The binder covered a partly helical surface of AcpXL, an acyl carrier protein from Pseudomonadota. Methionine and leucine side chains formed its nonpolar part, and a run of acidic residues led from a helix into the neighboring loop.

Target sequence: MQSQKQILEMICSHLEKIKPEAVGIGPDTDLIQELGLESLQVMDLVMELEDEFDLSVPLNRLADVHTPAQLAQCISALLEPTDGVV

Starting minibinder, 84 residues: SLIRYFTNKKNRFMRLQDDEIRQFVPESKKRAAYRRVDRVKDKYDEFIDRIGEIDELEDPEEKEREYESILQEAMRLELEYANQ

The two are predicted to dock like this:
């Protein structure tokens, strides 16, 4: 089972592919305000993560996600088997 | 691409809901549960068709507005289904 840190590293690796010119991508880098991602680019990132982990990230949860750390936490929470996993 | 995104989302939704319905929904209520799933599937198919049309547009700003509209509709669909 992958840790939240491992998920975060995977997210940052994907972001480097999307924005190869970006420097200093970290857990608190704002996806929209600092990296300048458009909605479609965020959807592509999420799609890759959904395929990787075989899960569905609710779109309303994505509205609350602004950083790689928040996305990693969201993915980690969806991977937990205990409460309302769908 | 958004077509792949919504196709994957539809297929995963259908599989996960089928598993849940088979395991946890009483037999007398399964038909209604599958009808709700089918309505969501139809909405995803509608989004996929619209994205195919939007992909053919040439104006990037128009495309972005149309994609955003679909994303807002999809968000509403998820909330409506979760409240049933």
């Amino acid at each position: 089972m992958q840790s939240q840190k491992q998920i975060l590293e995977m997210i940052c690796s994907h972001l480097e592919k999307i924005k190869p010119e970006a420097v200093g991508i970290g857990p608190d880098t704002d996806l929209i305000q600092e990296l300048g991602l458009e909605s479609l680019q965020v959807m592509d990132l999420v799609m890759e993560l959904e395929d990787e982990f075989d899960l569905s990230v609710p779109l309303n949860r994505l509205a609350d996600v602004h950083t790689p750390a928040q996305l990693a936490q969201c993915i980690s929470a969806l991977l937990e088997p205990t409460d309302g996993v769908v | 691409s958004l077509i792949r995104y919504f196709t994957n989302k539809k297929n995963r939704f259908m599989r996960l809901q089928d598993d849940e319905i088979r395991q946890f929904v009483p037999e007398s209520k399964k038909r209604a549960a599958y009808r709700r799933v089918d309505r969501v599937k139809d909405k995803y198919d509608e989004f996929i068709d619209r994205i195919g049309e939007i992909d053919e547009l040439e104006d990037p700003e128009e495309k972005e507005r149309e994609y955003e509209s679909i994303l807002q509709e999809a968000m509403r669909l998820e909330l409506e289904y979760a409240n049933q």

All structures and outcomes here were computed, so each verdict reflects a predicted interface and no measured affinity.

The binder met the target mainly through helices 1 and 3. Each design was built on the current lead, initially this starting sequence, and compared with it.

Design 1 carried Y5V+K9L+R12H+E78V. Binder Tyr5 had rested on target Met43 and Met47, Lys9 and Arg12 had formed salt bridges to the target's acidic stretch, and Glu78 had hydrogen-bonded to the backbone of target Leu59. It scored far below the start and was discarded. No reliable binding pose emerged, plausibly because nonpolar packing and charge pairing were stripped away together.

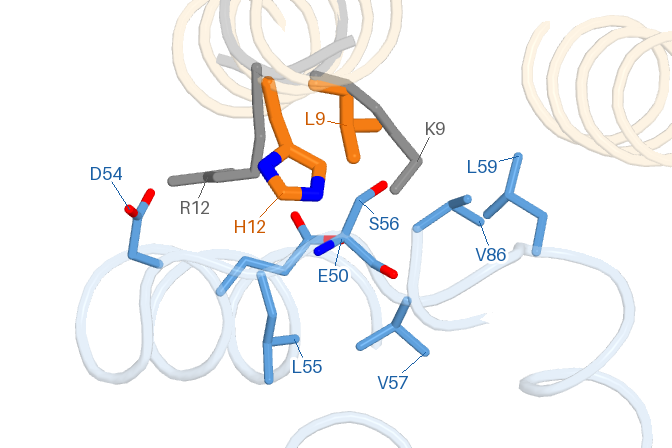
R12H and K9L overlaid on the earlier pose near target Glu50, Asp54 and Ser56, with old side chains gray, new ones orange and target residues blue. Only one of the repeated predictions is pictured each time, with dashes for its possible hydrogen bonds; some don't hold up in repeat predictions, and the text doesn't count them.

Design 2 introduced F6W+D42N+A74G+M75A. Binder Met75 had lain against target Leu59 and Asn60, Ala74 had grazed that leucine, and Phe6 and Asp42 had lacked steady contacts. Predicted binding improved, making this the current lead. Trp6 now reached target Leu59, while Gly74 and Ala75 touched the target only lightly and Asn42 stayed clear. The larger ring may have covered the leucine better, although its effect was not isolated.

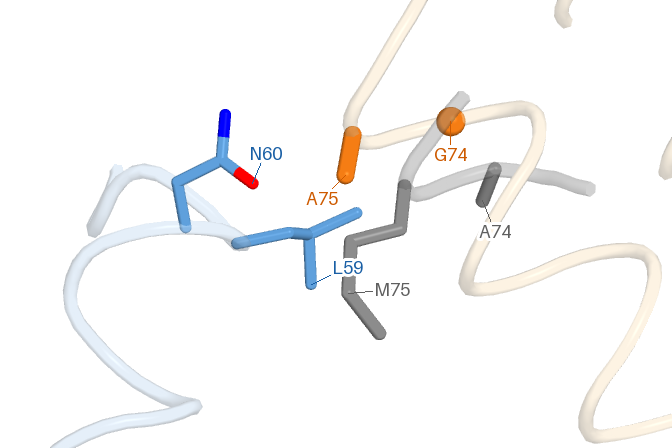
M75A and A74G beside target Leu59 and Asn60.

In design 3, L16V+A75M changed binder Leu16, which had no steady partner, and Ala75, which brushed target Leu59 and Asn60. Predicted binding was essentially unchanged, and the current lead stayed. Met75 regained its packing on both target residues, suggesting that this extra contact was worth little.

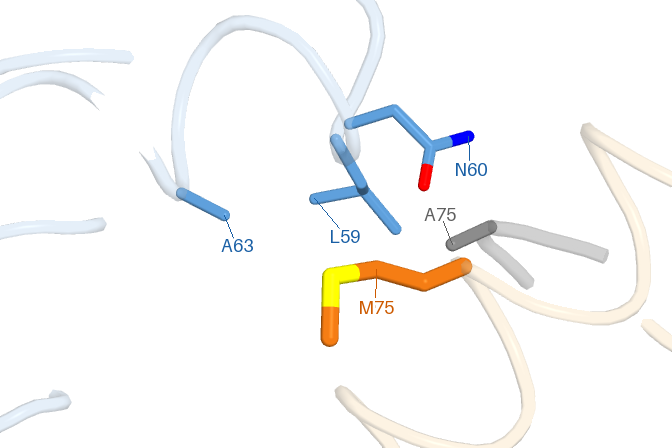
A75M with target Leu59, Asn60 and Ala63.

Design 4 combined R15K+E64W+L71M+A75D. Binder Arg15 had paired with target Asp54, Glu64 had hydrogen-bonded to target Ser39, Leu71 had rested on target Met43, and Ala75 had bordered target Leu59. The set was predicted to be severely damaging and was dropped. The binder could not be placed with confidence. A carboxylate beside a leucine may have been costly, but any of the four substitutions could have contributed.

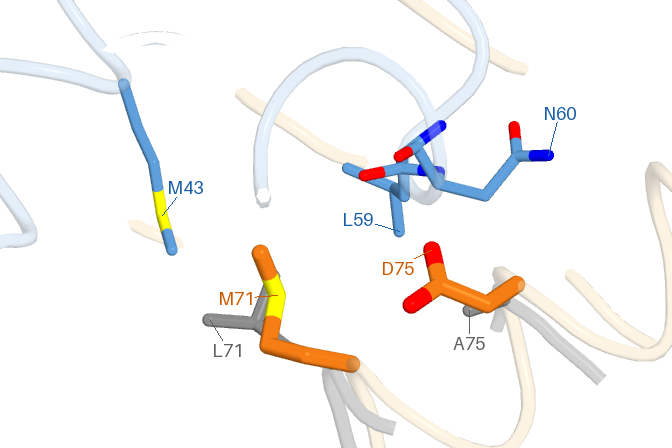
L71M and A75D near target Met43, Leu59 and Asn60.

Design 5, S1Q+A75P, altered two light contacts: binder Ser1 with target Leu40 and Asp44, and binder Ala75 with target Leu59 and Asn60. The calculation strongly disfavored it, and it was not kept. No dependable pose remained. Proline lacks the backbone hydrogen that a helix needs, so distortion of binder helix 3 was a likely cause.

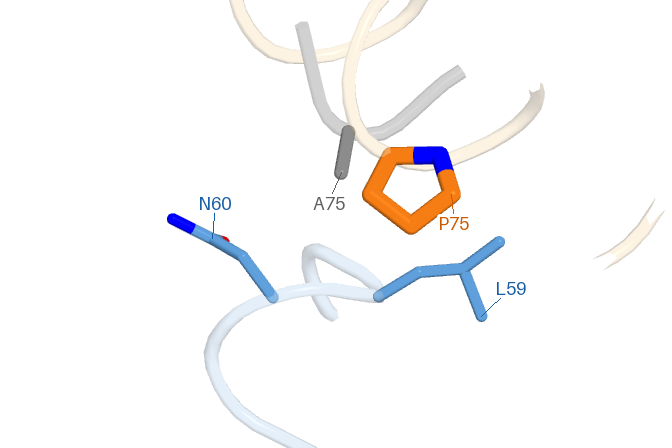
A75P beside target Leu59 and Asn60.

Design 6 made L2M+M14L+E56K+R76E. Of these binder residues, only Leu2 had held a steady contact, with target Leu40. The design scored above the current lead and replaced it. Met2 spread across target Ser39, Leu40 and Met43, while the other three remained off the interface. Its longer, flexible side chain probably suited this patch, though the remote substitutions could also have mattered.

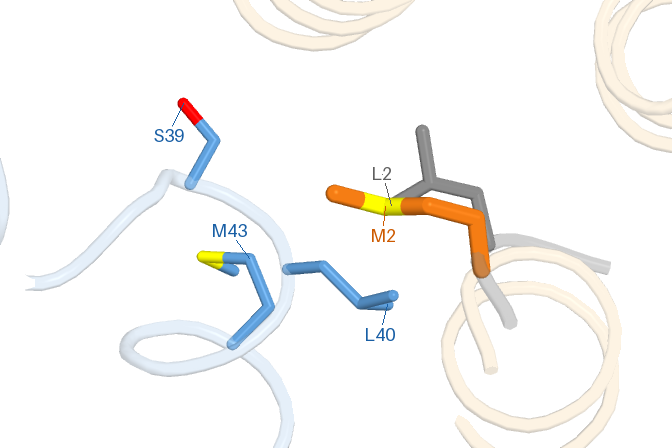
L2M with target Ser39, Leu40 and Met43.

Design 7 tested F24H+L79I. Binder Phe24 had made no lasting contact, and Leu79 had just reached target Asn60. The pair was predicted to be tolerated, without a gain, and was not adopted. Ile79 kept the marginal contact and His24 added none, consistent with both positions being peripheral.

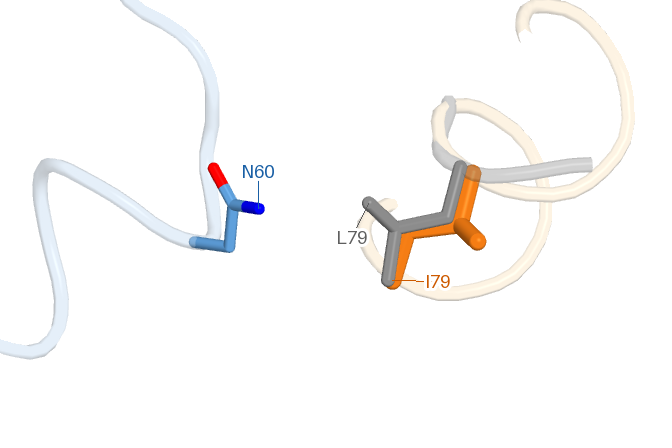
L79I near target Asn60.

Design 8 carried R12K+E64Q+E68Q+G74Y. Binder Arg12 had bridged target Asp51 and Asp54, both glutamates had hydrogen-bonded to target Ser39, and Gly74 had skimmed target Leu59. Predicted binding was greatly reduced, so the current lead stood. There was no trustworthy pose to inspect. Lysine may have failed to span two carboxylates as arginine's broad guanidinium could, or tyrosine may have crowded the target leucine.

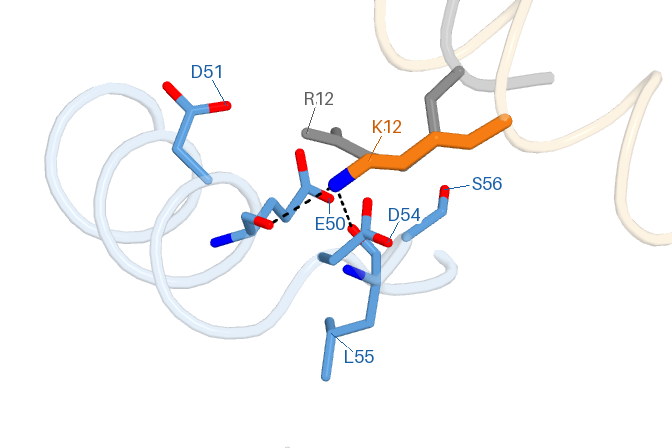
R12K among target Glu50, Asp51, Asp54, Leu55 and Ser56.

Design 9 brought D19E+E68K. Binder Asp19 had no steady partner, whereas Glu68 had hydrogen-bonded to target Ser39. The pair was predicted to be advantageous and became the current lead. Lys68 only brushed the serine and Glu19 made no lasting contact, so contacts did not explain the gain. A more positive binder may simply have suited the acidic target.

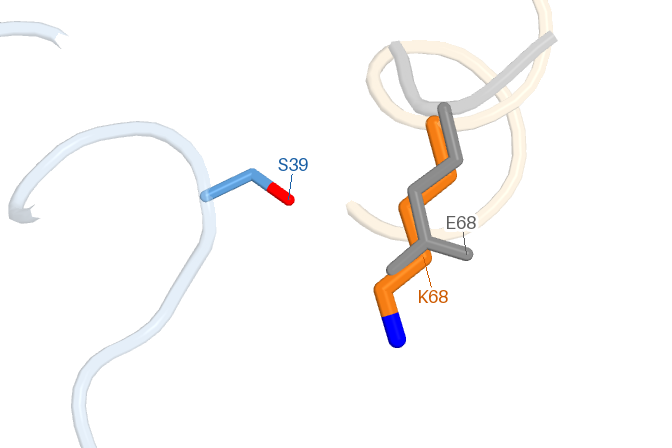
E68K beside target Ser39.

In design 10, D38G+E66Q replaced two acidic binder residues that had not steadily engaged the target. It scored about level with the current lead and was set aside. Neither new residue made a contact, and removing negative charge was apparently not helpful everywhere.

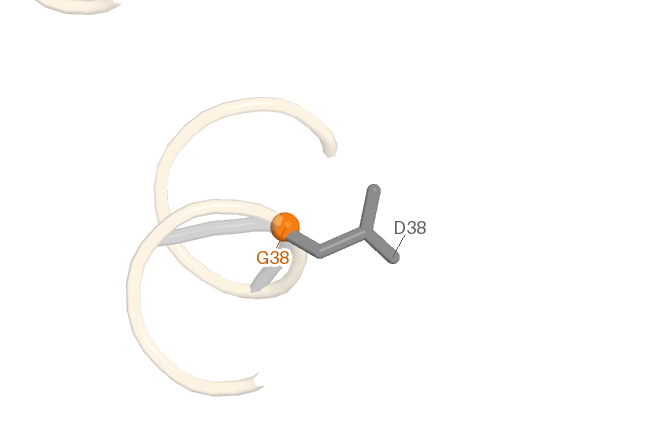
D38G, with no target residue near enough to draw.

Design 11 paired A75P+L79F. Binder Ala75 had lightly touched target Leu59 and Asn60, and Leu79 had grazed the latter. These substitutions were expected to hurt badly and were rejected. Again a proline at position 75 came with no credible pose, strengthening the suspicion of a disturbed helix, though it was never tested alone.

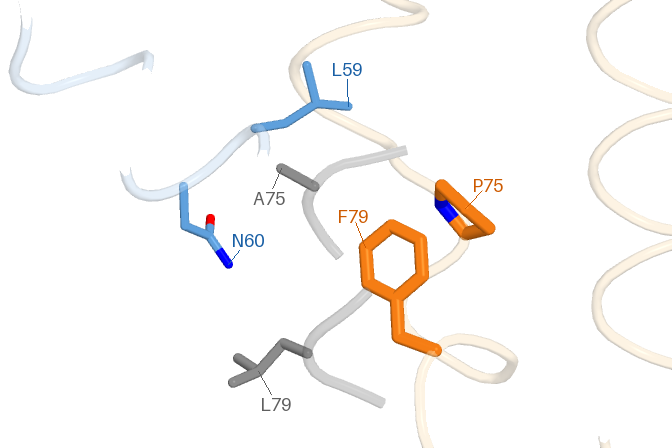
L79F and A75P overlaid on the earlier pose by target Leu59 and Asn60.

Design 12 introduced I3G+K63R+K68Q+G74A. Binder Lys68 and Gly74 had brushed target Ser39 and Leu59 respectively, while Ile3 and Lys63 had no steady contacts. It scored below the current lead and was not retained. Gln68 hydrogen-bonded to the serine, Ala74 remained marginal, and target Leu59 gained packing from binder Leu71 but lost it from Lys9. The lost positive charge, or a helix-loosening glycine at position 3, may have outweighed the new bond.

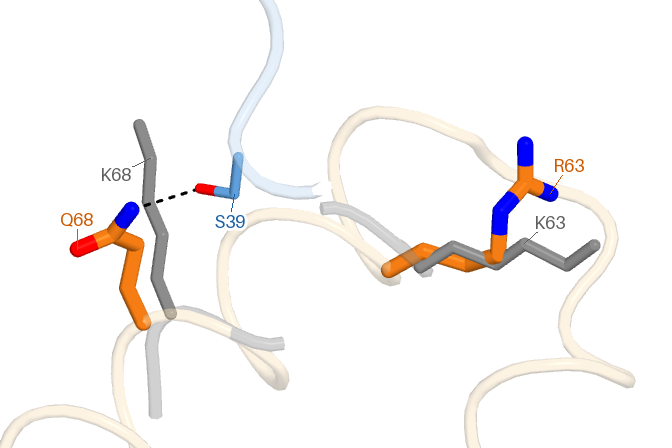
K68Q and K63R with target Ser39.

Design 13 combined S1P+R4T+K9R+L71V. The backbone of binder Ser1 had hydrogen-bonded to target Asp44, and Arg4 and Leu71 had covered target Met47 and Met43 respectively. Binder Lys9 had engaged target Glu50, Ser56, Val57 and Leu59. Predicted binding fell sharply, and the design was dropped. Thr4 kept its packing, but Pro1 lost the backbone bond, Arg9 lost the bond to target Ser56, and Val71 scarcely reached target Met43. Binder Glu78 also lost its hydrogen bond. Together these losses probably outweighed new contacts made by binder Arg12 and Tyr67.

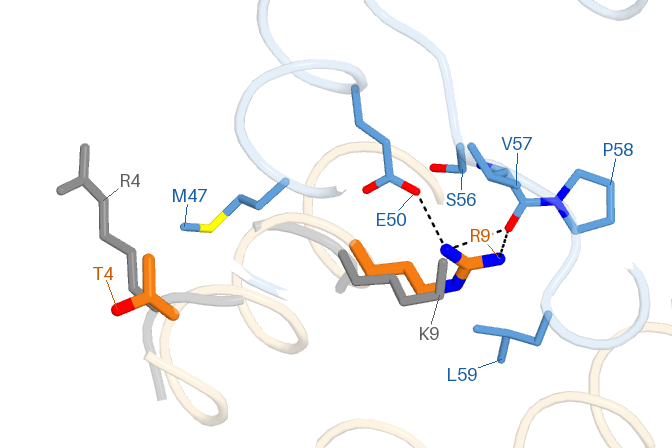
K9R and R4T near target Met47, Glu50, Ser56, Val57 and Leu59.

Design 14 made M2L+K9R+A75M+E78Y. Binder Met2 had covered the patch around target Leu40, Lys9 had paired with target Glu50, and Ala75 and Glu78 had flanked target Leu59. The calculation heavily disfavored the set, leaving the current lead in place. No convincing pose was found. Disturbed polar contacts at binder positions 9 and 78 were plausible causes.

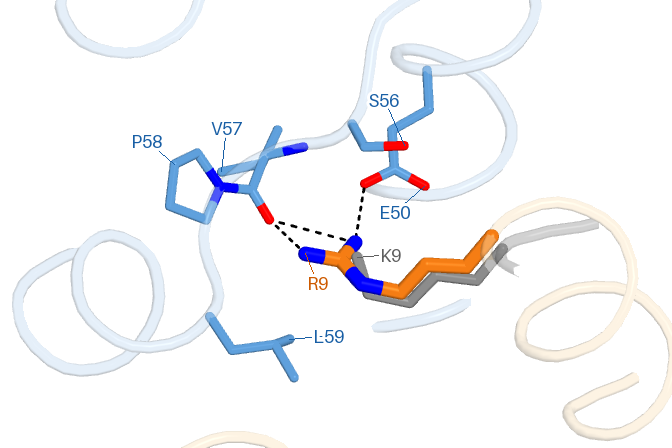
K9R beside target Glu50 and Ser56 through Leu59.

Design 15 tested A75V+E78F. Binder Ala75 had skimmed target Leu59 and Asn60, while Glu78 had leaned on that leucine and bonded to its backbone. It scored far below the current lead and was discarded. Val75 packed against both target residues, and Phe78 lay on target Pro58 and Asn60. The added nonpolar contact apparently could not replace the hydrogen bond, although valine's poor fit to helices may also have counted.

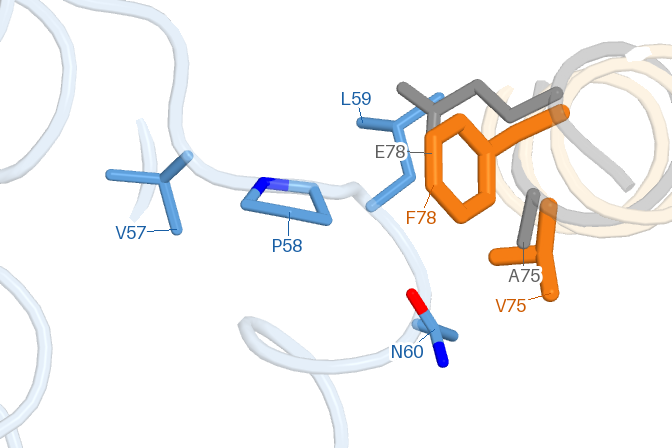
E78F and A75V with target Val57, Pro58, Leu59 and Asn60.

Design 16 carried M2L+A75M. Binder Met2 had spanned target Ser39, Leu40 and Met43, and Ala75 had grazed target Leu59 and Asn60. Predicted binding was reduced, and the pair was not kept. Leu2 no longer reached the serine, although Met75 packed more fully and binder Arg4 and Asn8 gained polar contacts with target Asp51. Since A75M had been tolerated in design 3, losing Met2 was the likelier cause. The much larger drop in design 14 pointed to its additional K9R+E78Y.

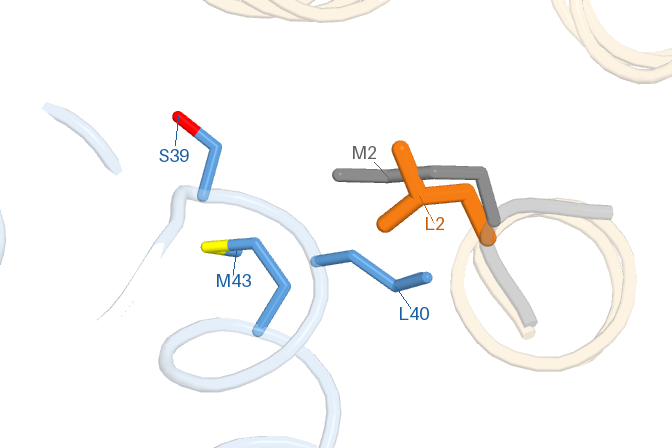
M2L with target Ser39, Leu40 and Met43.

Design 17 introduced R4K+G74R. Binder Arg4 had lain across target Met47, and Gly74 had just touched target Leu59. The pair was predicted to be highly damaging and was rejected. The binder had no reliable placement. As with tyrosine in design 8, a large residue at position 74 may not have fitted, though R4K could have shared the blame.

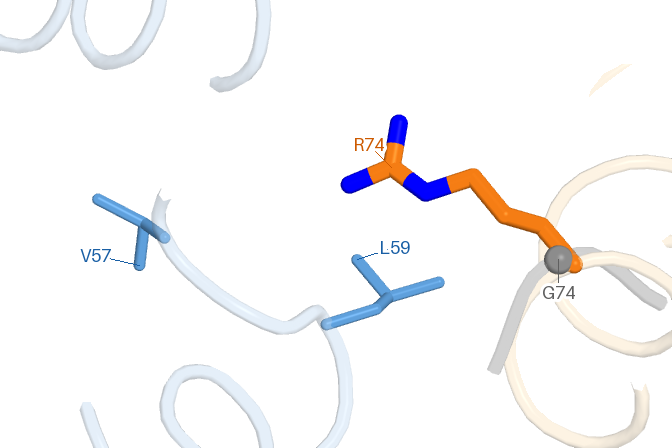
G74R near target Val57 and Leu59.

The best overall was design 9, which scored far above the start and had a confidently predicted interface. It had accumulated F6W+D42N+A74G+M75A, L2M+M14L+E56K+R76E and D19E+E68K.

Final sequence: SMIRYWTNKKNRFLRLQDEEIRQFVPESKKRAAYRRVDRVKNKYDEFIDRIGEIDKLEDPEEKEREYKSILQEGAELELEYANQ

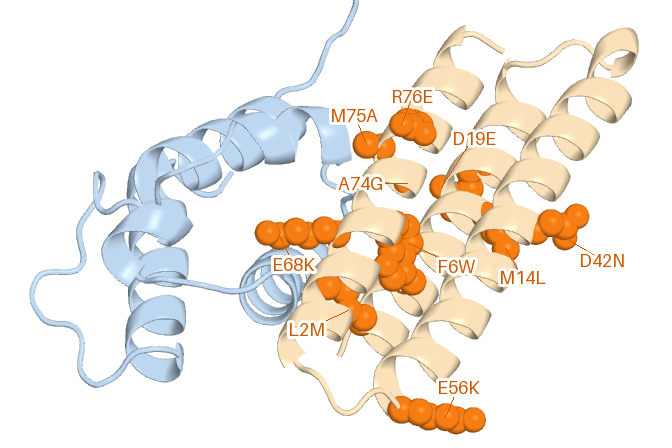
The final complex, with the target pale blue, the binder pale orange and side chains that differ from the start as orange spheres.

The predictions favored a binder that covered the target's nonpolar residues: flexible Met2 on target Leu40 and Met43, Tyr5 and Leu71 on target Met43, Arg4 and Tyr5 on target Met47, and a large aromatic Trp6 on target Leu59. They also favored basic side chains facing the acidic stretch, with binder Lys9 at target Glu50, Arg12 at target Asp51 and Asp54, and Arg15 at target Asp54. Hydrogen bonds from binder Ser1, Glu64 and Glu78 to target Asp44, Ser39 and the Leu59 backbone, respectively, completed the interface, with lysine preferred at binder position 68.

The calculation disfavored designs with proline or aspartate at binder position 75, bulky residues at 74, aromatics at 78, or even charge-preserving swaps at 9, 12 and 15. Because substitutions always came in groups, these preferences for single positions remained inferences.